The target, an ANTAR domain-containing protein from Clostridia: MVNIIVAFSSQKDGINIRNLLMRHGHNVVTVCTNGAAVSQAVDQMEGSDGIVVSGYKYQDMTYSDLLADLPDTWQMIVMASPGNLSHIFEYNVIKIPMPVKVYDLFTTLQAIETTIMRRRRKRREKPKERSSAERALLEHAKSLLMETKNMSEIEAHRYIQKCSMDNGTNMVETAQMVIEIYSQA

The starting design, a 71-residue minibinder: MDILKFFGFEDASEESKEEARALYERAEQIARDDDDDDAKFQLDIIYLNFKRLGGSIEQFIETLRNFLAAQ

The predicted pose of the binder on its target:
């Protein structure tokens, strides 16, 4: 069951959308009227994935401000006027023009839920996935190379891969070596 | 298939059309190579948004650049 957060500045609109979604079997976990409430709800579901069905803006922030704070495991849908949607340039935001076509909303939700369920299955089948600490080490090493050697992210990644092969160390061990070398400066 | 006909960009400058084609071909290659289908899903979002709402070729190019930079 995929978690859905509904976020509209109008509580009435949020409740109407929740009721529509729940009548069609979707799991709405909360209705928020501002961006801070969405961020708090997501934080309370640590390590979760889901869908935010959002309006264009709230009293405290826009969809864009909220998107920047959301984990990449949370897919955003913005439901707004065509005029407001024309100002959305993020490639990872799904736009649904109002007045809503029920077909567009539910085919979109089904596609996102299918993708989330596929990701969850793959996580369960992949027992040796890197930990968040190991990922942070790799990102730290790349950042240092980008800053000190004026590399792009792709070049920094390839540099670490080459060092890994040349030294016979795995990527995490190699990243630790890079951090030790370049963080002494 | 000609992505530019699909989105109605036939009247754009030749420079813009060439860039849009090159960016889209790179995006499709990444989507084909992604075992998780996550890149494919993101490219489908881009496609769906432009099909539903339209947009300029400049917006299409900028959107594709941002997608590619995140890969």

The site spanned the target's strand residues I94 to P97, a loop carrying F89 and Y91, and a helical face running from D104 to K122. Binder helix 3 supplied most of the starting contacts, while helix 4 lay against the loop. Residues numbered above 71 belong to the target.

Every structure and binding change here was computed by a model that predicts and rates interfaces, and none was measured. Each round was compared with the parent, the best design up to that point.

## Round 1: N49L and N66S

The swaps N49L and N66S together gave a predicted loss in binding. In helix 3, N49 had hydrogen-bonded to the backbone of target V93 and K95. Leucine has no polar side-chain atoms to do this, and it settled against target I94 and T108 in a different pose. In helix 4, S66 bonded to the backbone of F89 and Y91, where N66 had only grazed Y91. The lost strand bonds were a plausible cause, though the pair could not be separated. Neither swap was kept.

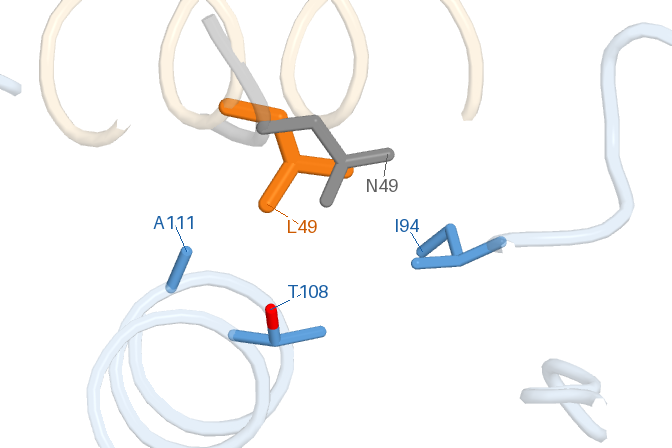
N49L near target I94, T108 and A111, with the old binder laid onto the new pose, the old side chain in gray, the new in orange and target residues in blue. Only one of the repeated predictions is pictured each time, with dashes for its possible hydrogen bonds; some don't hold up in repeat predictions, and the text doesn't count them.

## Round 2: E25Q

With E25Q, the design was expected to be a much weaker binder, and the parent stayed. E25 sat in helix 2 without any steady target contact, yet after its charge was removed the model could not place the binder reliably. The contacts did not explain this result.

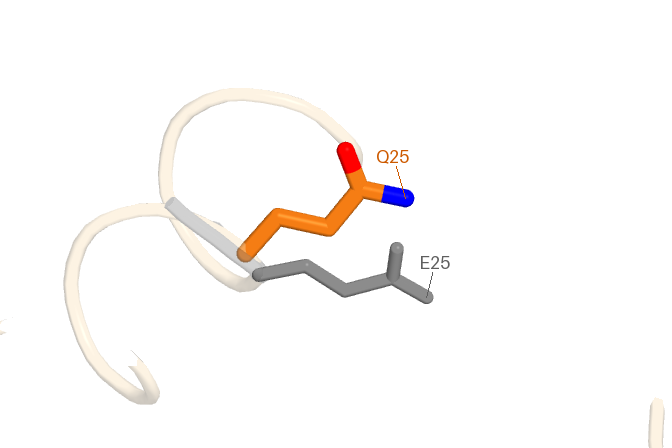
E25Q, with the variant laid onto the parent's pose and no target residue close enough to draw.

## Round 3: D37S and I45K

D37S and I45K, both in helix 3, underperformed in silico and were dropped. I45 had rested against target I94, a match of two hydrophobic side chains. K45 still reached I94 and added hydrogen bonds to Q75 and the N92 backbone. Position 37 was marginal either way, brushing R118 before and R119 and K122 afterward. Placing a charge beside I94, or removing an acid near basic residues, may have cost more than the new bonds returned.

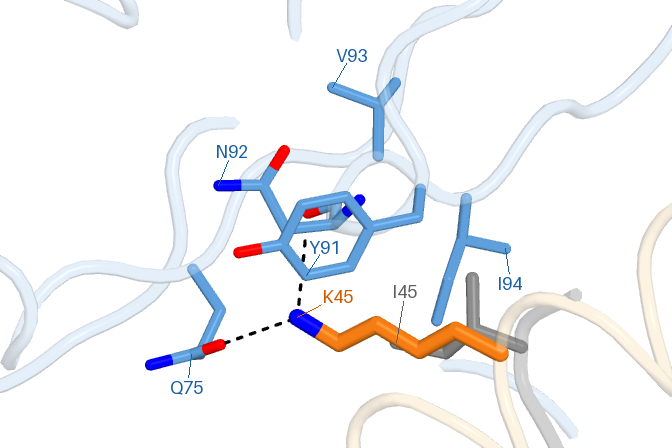
I45K with target Q75, Y91, N92, V93 and I94.

## Round 4: N49D and R52N

The calculation strongly disfavored N49D with R52N. In the parent, N49 and R52 both bonded to the target strand's backbone, and R52 also reached D104 and hydrogen-bonded to T108. The variant had no dependable pose to inspect. Aspartate lacks asparagine's donor group, and asparagine is far shorter than arginine, so either swap could have broken this network. Both were discarded.

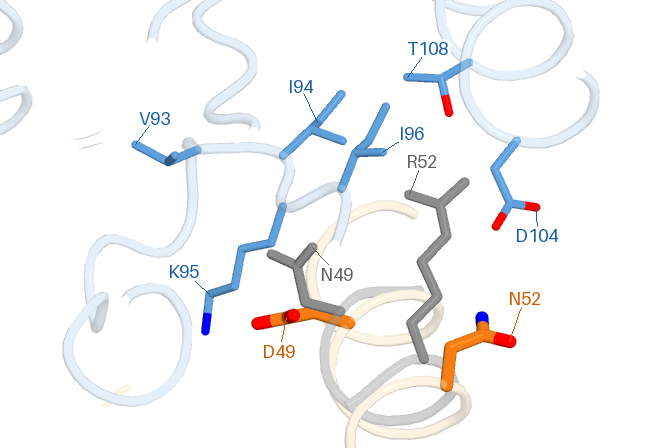
R52N and N49D, laid onto the parent's pose, with target V93 to I96, D104 and T108.

## Round 5: N49L

On its own, N49L was predicted to weaken binding and was not retained. The bonds to the V93 and K95 backbone again vanished, and the binder shifted, with leucine touching target I94, T108 and A111. This isolated a cost at position 49. An exposed strand backbone offers polar groups that need partners, and hydrophobic contact nearby apparently could not compensate.

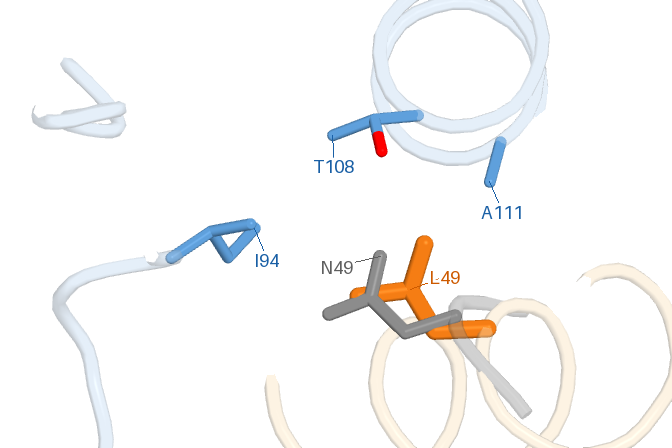
N49L near target I94, T108 and A111, with the old binder laid onto the new pose.

## Round 6: N66W and A70L

Combining N66W and A70L in helix 4 led to a predicted loss, leaving the parent in place. W66 lay against target Y91, which N66 had hardly reached, while L70 gave up alanine's contact with Y91 and only skimmed M171. Binder Q42, I46 and F67 also lost their packing against that tyrosine, although Q42 gained a bond to its backbone. The added bulk seems to have disrupted a cradle formed by several side chains.

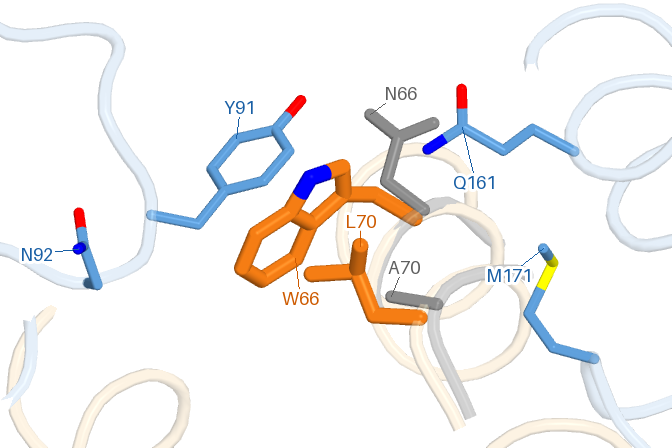
N66W and A70L with target Y91, N92, Q161 and M171, the old binder laid onto the new pose.

## Round 7: I45W

I45W underperformed badly in silico and was set aside. Tryptophan kept isoleucine's contact with target I94 and extended to A111 and I112, while binder Q59 gained a bond to the S86 backbone. These additions did not account for the decline. One possibility was that the rigid ring fitted awkwardly where a compact aliphatic side chain had sat well.

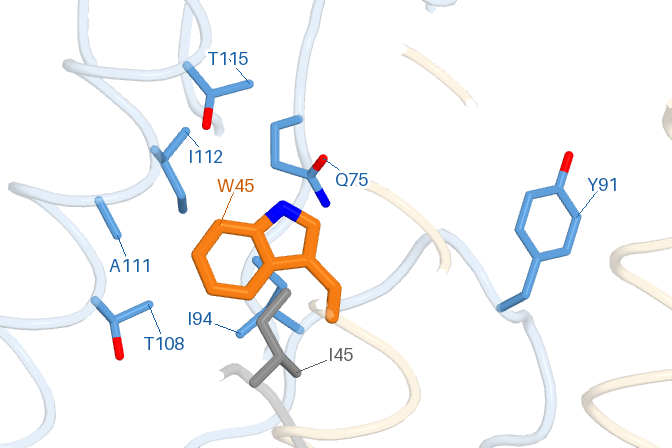
I45W with target Q75, Y91, I94, T108, A111, I112 and T115.

## Round 8: I46M and R52K

A large predicted loss followed I46M and R52K, so neither was carried forward. M46 scarcely met target Y91, against which I46 had nestled, and binder Q42 lost contact with N92. K52 kept a positive charge but only grazed D104, without arginine's bonds to T108 and the K95 backbone. Arginine's broad guanidinium group can serve several partners at once, which lysine apparently could not reproduce, though I46M may have shared the blame.

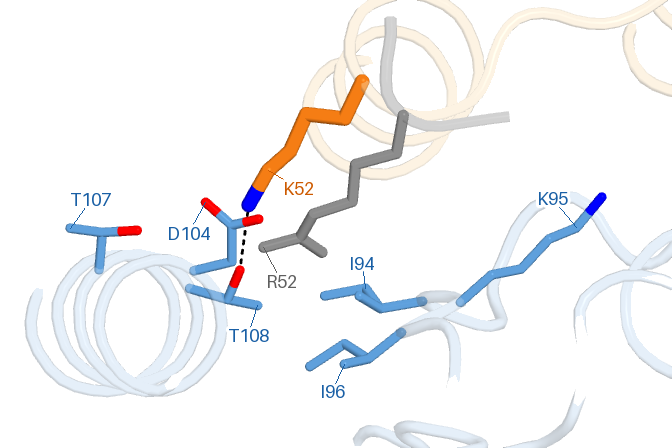
R52K with target I94, K95, I96, D104, T107 and T108.

## Round 9: N49R and Q59M

N49R with Q59M was expected to bind far more weakly, and the parent was retained. N49 had bonded to the target strand, and Q59 in helix 4 had leaned on target F89. No trustworthy arrangement emerged for the variant. Arginine may have been too long for the backbone bonds and unwelcome beside target K95, but the effect of Q59M remained unknown.

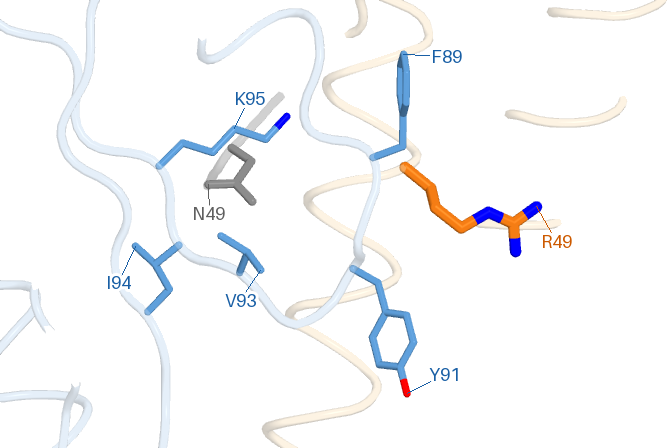
N49R, laid onto the parent's pose, with target F89, Y91, V93, I94 and K95.

## Round 10: Q42G

Q42G produced a predicted gain and became the new parent. In helix 3, Q42 had pressed against target Y91 and N92, whereas glycine made only faint contact with Y91. Glycine usually destabilizes helices, and the lost contacts did not explain the improvement. Removing the side chain may have let the binder sit more comfortably against the loop.

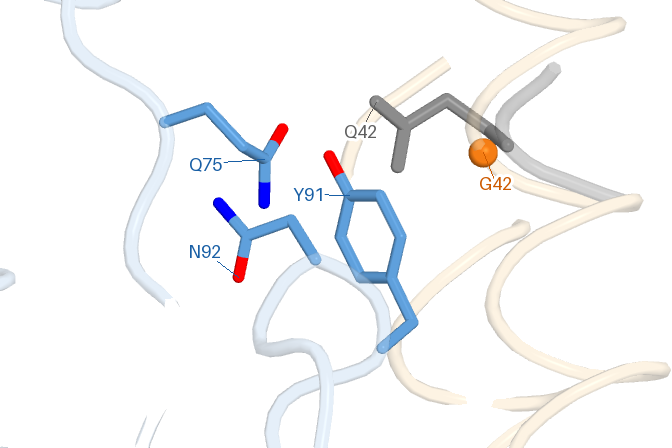
Q42G with target Q75, Y91 and N92.

## Round 11: G42H and R52Q

The calculation disfavored G42H with R52Q, and the Q42G parent stood. H42 restored contact with target Y91 and N92. In this parent, R52 had formed a salt bridge with D104 and touched P97, besides bonding to K95 and T108. The shorter, neutral Q52 merely brushed K95 and P97. Binder F41 gained contact with Q75, but D37 lost a salt bridge to K122. Both renewed bulk at 42 and the missing arginine could have contributed.

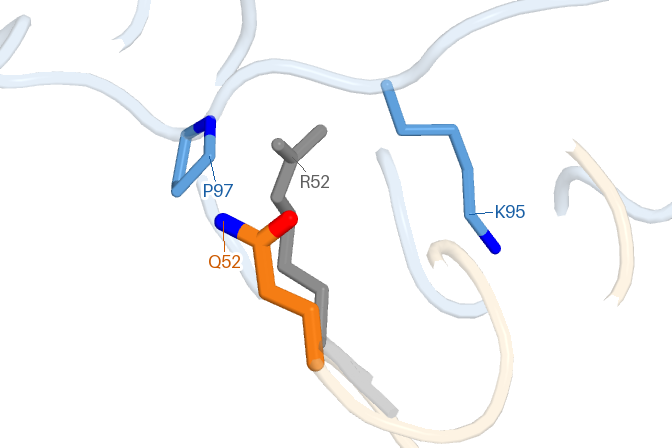
R52Q with target K95 and P97, the old binder laid onto the new pose.

## Round 12: N49E and R52Q

Together, N49E and R52Q were predicted to weaken binding sharply and were rejected. The model found no convincing pose to replace the one in which N49 and R52 held the target strand. Glutamate is longer than asparagine and cannot donate hydrogen bonds when charged. As in round 4, changing both residues probably removed the polar anchor.

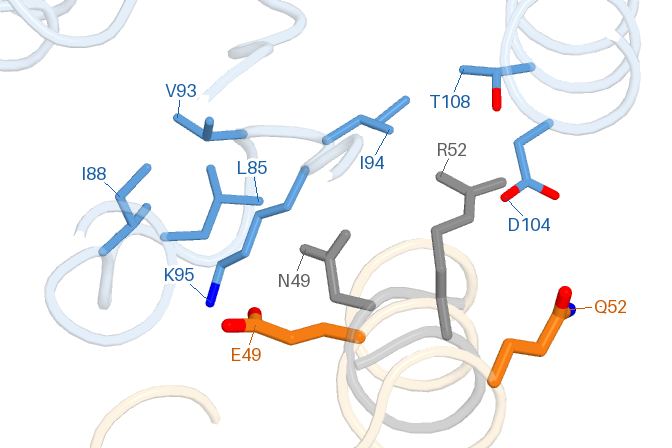
R52Q and N49E, laid onto the parent's pose, with target L85, I88, V93, I94, K95, D104 and T108.

## Round 13: D38E and L53A

D38E and L53A, both in helix 3, left predicted binding about the same and were not adopted. E38 preserved the salt bridge to target R119. A53 still touched L85 and K95 but fell short of P97. Binder D37, F41 and N66 gained contacts, while I45 lost N92 and R52 lost its bond to the K95 backbone. Position 53 appeared to tolerate a smaller side chain, unless D38E masked a cost.

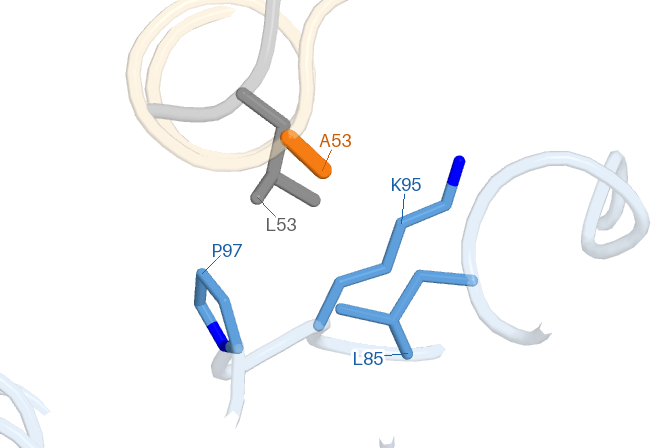
L53A with target L85, K95 and P97.

## Round 14: D37R and R52E

The charge reversals D37R and R52E brought a steep predicted loss, and the parent remained. Binder D37 had paired with target K122, and R52 with D104. The variant could not be placed with confidence, but in the old pose each swap would have set like charges together, making repulsion a likely explanation.

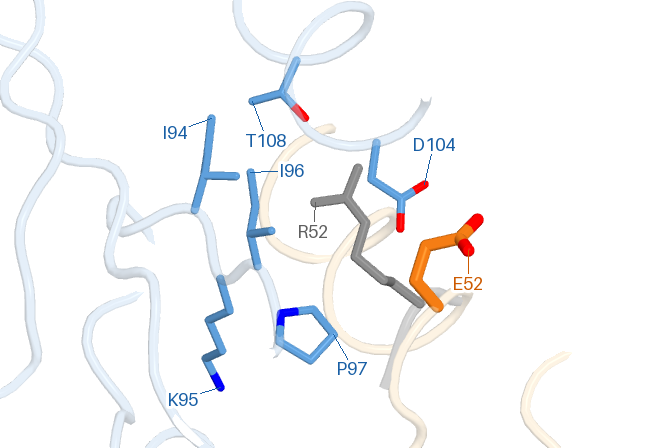
R52E, laid onto the parent's pose, with target I94 to P97, D104 and T108.

## Round 15: R52L and L53A

With R52L and L53A, the design was expected to be a far weaker binder, so both swaps were abandoned. L52 touched target D104 but could offer neither a salt bridge nor side-chain hydrogen bonds. A53 retained only K95, losing L85 and P97. Since L53A had been tolerated alongside D38E, suspicion fell mainly on the loss of arginine.

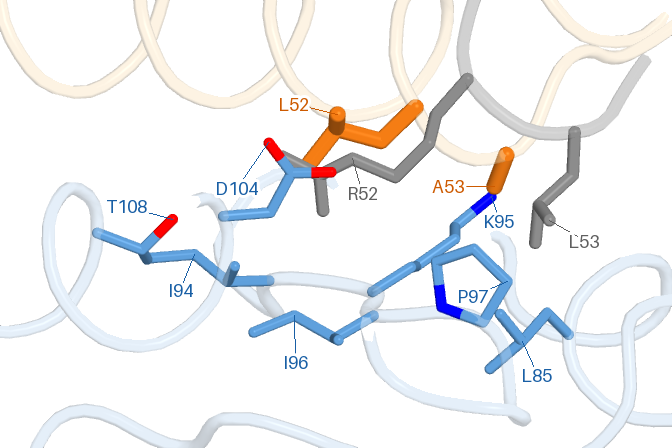
R52L and L53A with target L85, I94 to P97, D104 and T108.

## Round 16: F41Y

F41Y performed on a par with the parent in silico and did not replace it. In helix 3, F41 had lain against target I112 and T115. Tyrosine kept T115, lost I112 and hydrogen-bonded to Q75, while binder D37 lost its salt bridge to K122. The new polar contact may have roughly balanced those losses.

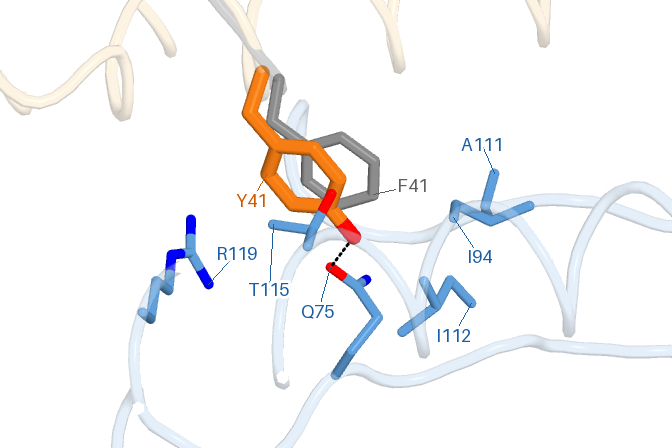
F41Y with target Q75, I94, A111, I112, T115 and R119.

## Round 17: L53I

The calculation was essentially indifferent to L53I, so leucine stayed. Isoleucine touched the same target residues, L85, K95 and P97. Binder R52 lost P97 but gained a bond to the D104 backbone, and D37 gained contact with R118. This patch seemed to accept either branching pattern.

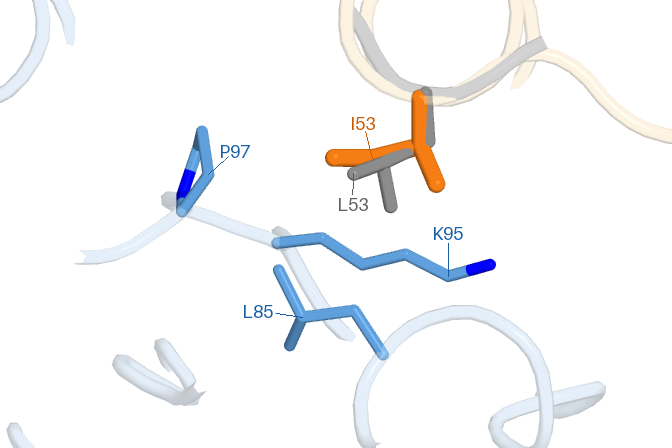
L53I with target L85, K95 and P97, the old binder laid onto the new pose.

## Round 18: D38E and E62R

D38E with E62R outperformed the parent in silico, and both swaps were kept. D38 had formed a salt bridge with target R119, and the longer E38 reached R118 as well. In helix 4, R62 lay against target F89 as E62 had done. Arginine can interact favorably with aromatic rings, so either swap might have helped. D38E had brought no gain alongside L53A, and neither could be credited alone.

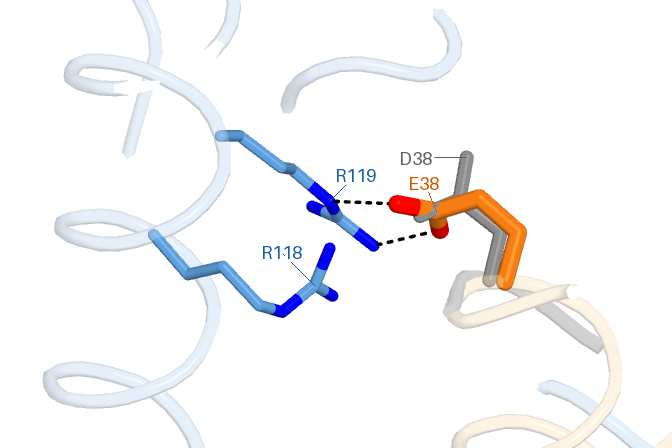
D38E with target R118 and R119.

## What the predictions favored

The best design overall, carrying D38E, Q42G and E62R: MDILKFFGFEDASEESKEEARALYERAEQIARDDDDDEAKFGLDIIYLNFKRLGGSIEQFIRTLRNFLAAQ

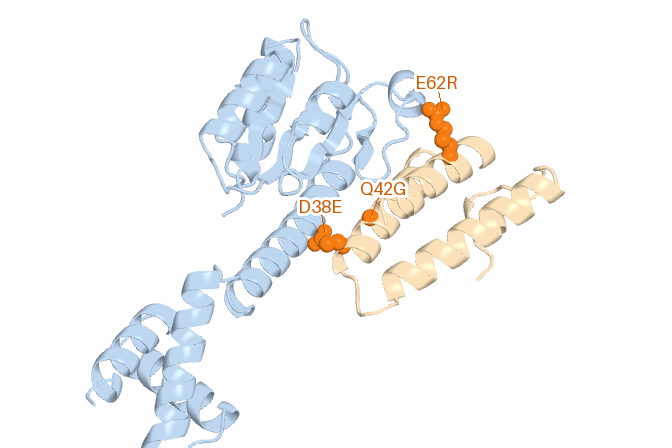
The final complex, with the target in pale blue, the binder in pale orange and side chains that differ from the start as orange spheres.

This design had a confidently modelled interface and was expected to be a much stronger binder than the start.

The predictions favored a polar center on binder helix 3: asparagine at 49 to bond with the target's V93 and K95 backbone, and arginine at 52 to link K95, D104 and T108. Every variant altering either was disfavored, although only N49L was tested alone. Acids at 37 and 38 complemented target R118, R119 and K122.

Around that center, the calculation favored moderate hydrophobic side chains, with isoleucine at 45 against target I94 and binder I46, T63, F67 and A70 around Y91. Glycine was preferred to glutamine at 42, and Q59 and R62 lay against target F89. Position 41 accepted phenylalanine or tyrosine, and 53 accepted leucine or isoleucine.

The predictions argued against tryptophan at 45, added bulk at 66 and 70 together, reversing the charges at 37 and 52 together, and, for unexplained reasons, neutralizing E25.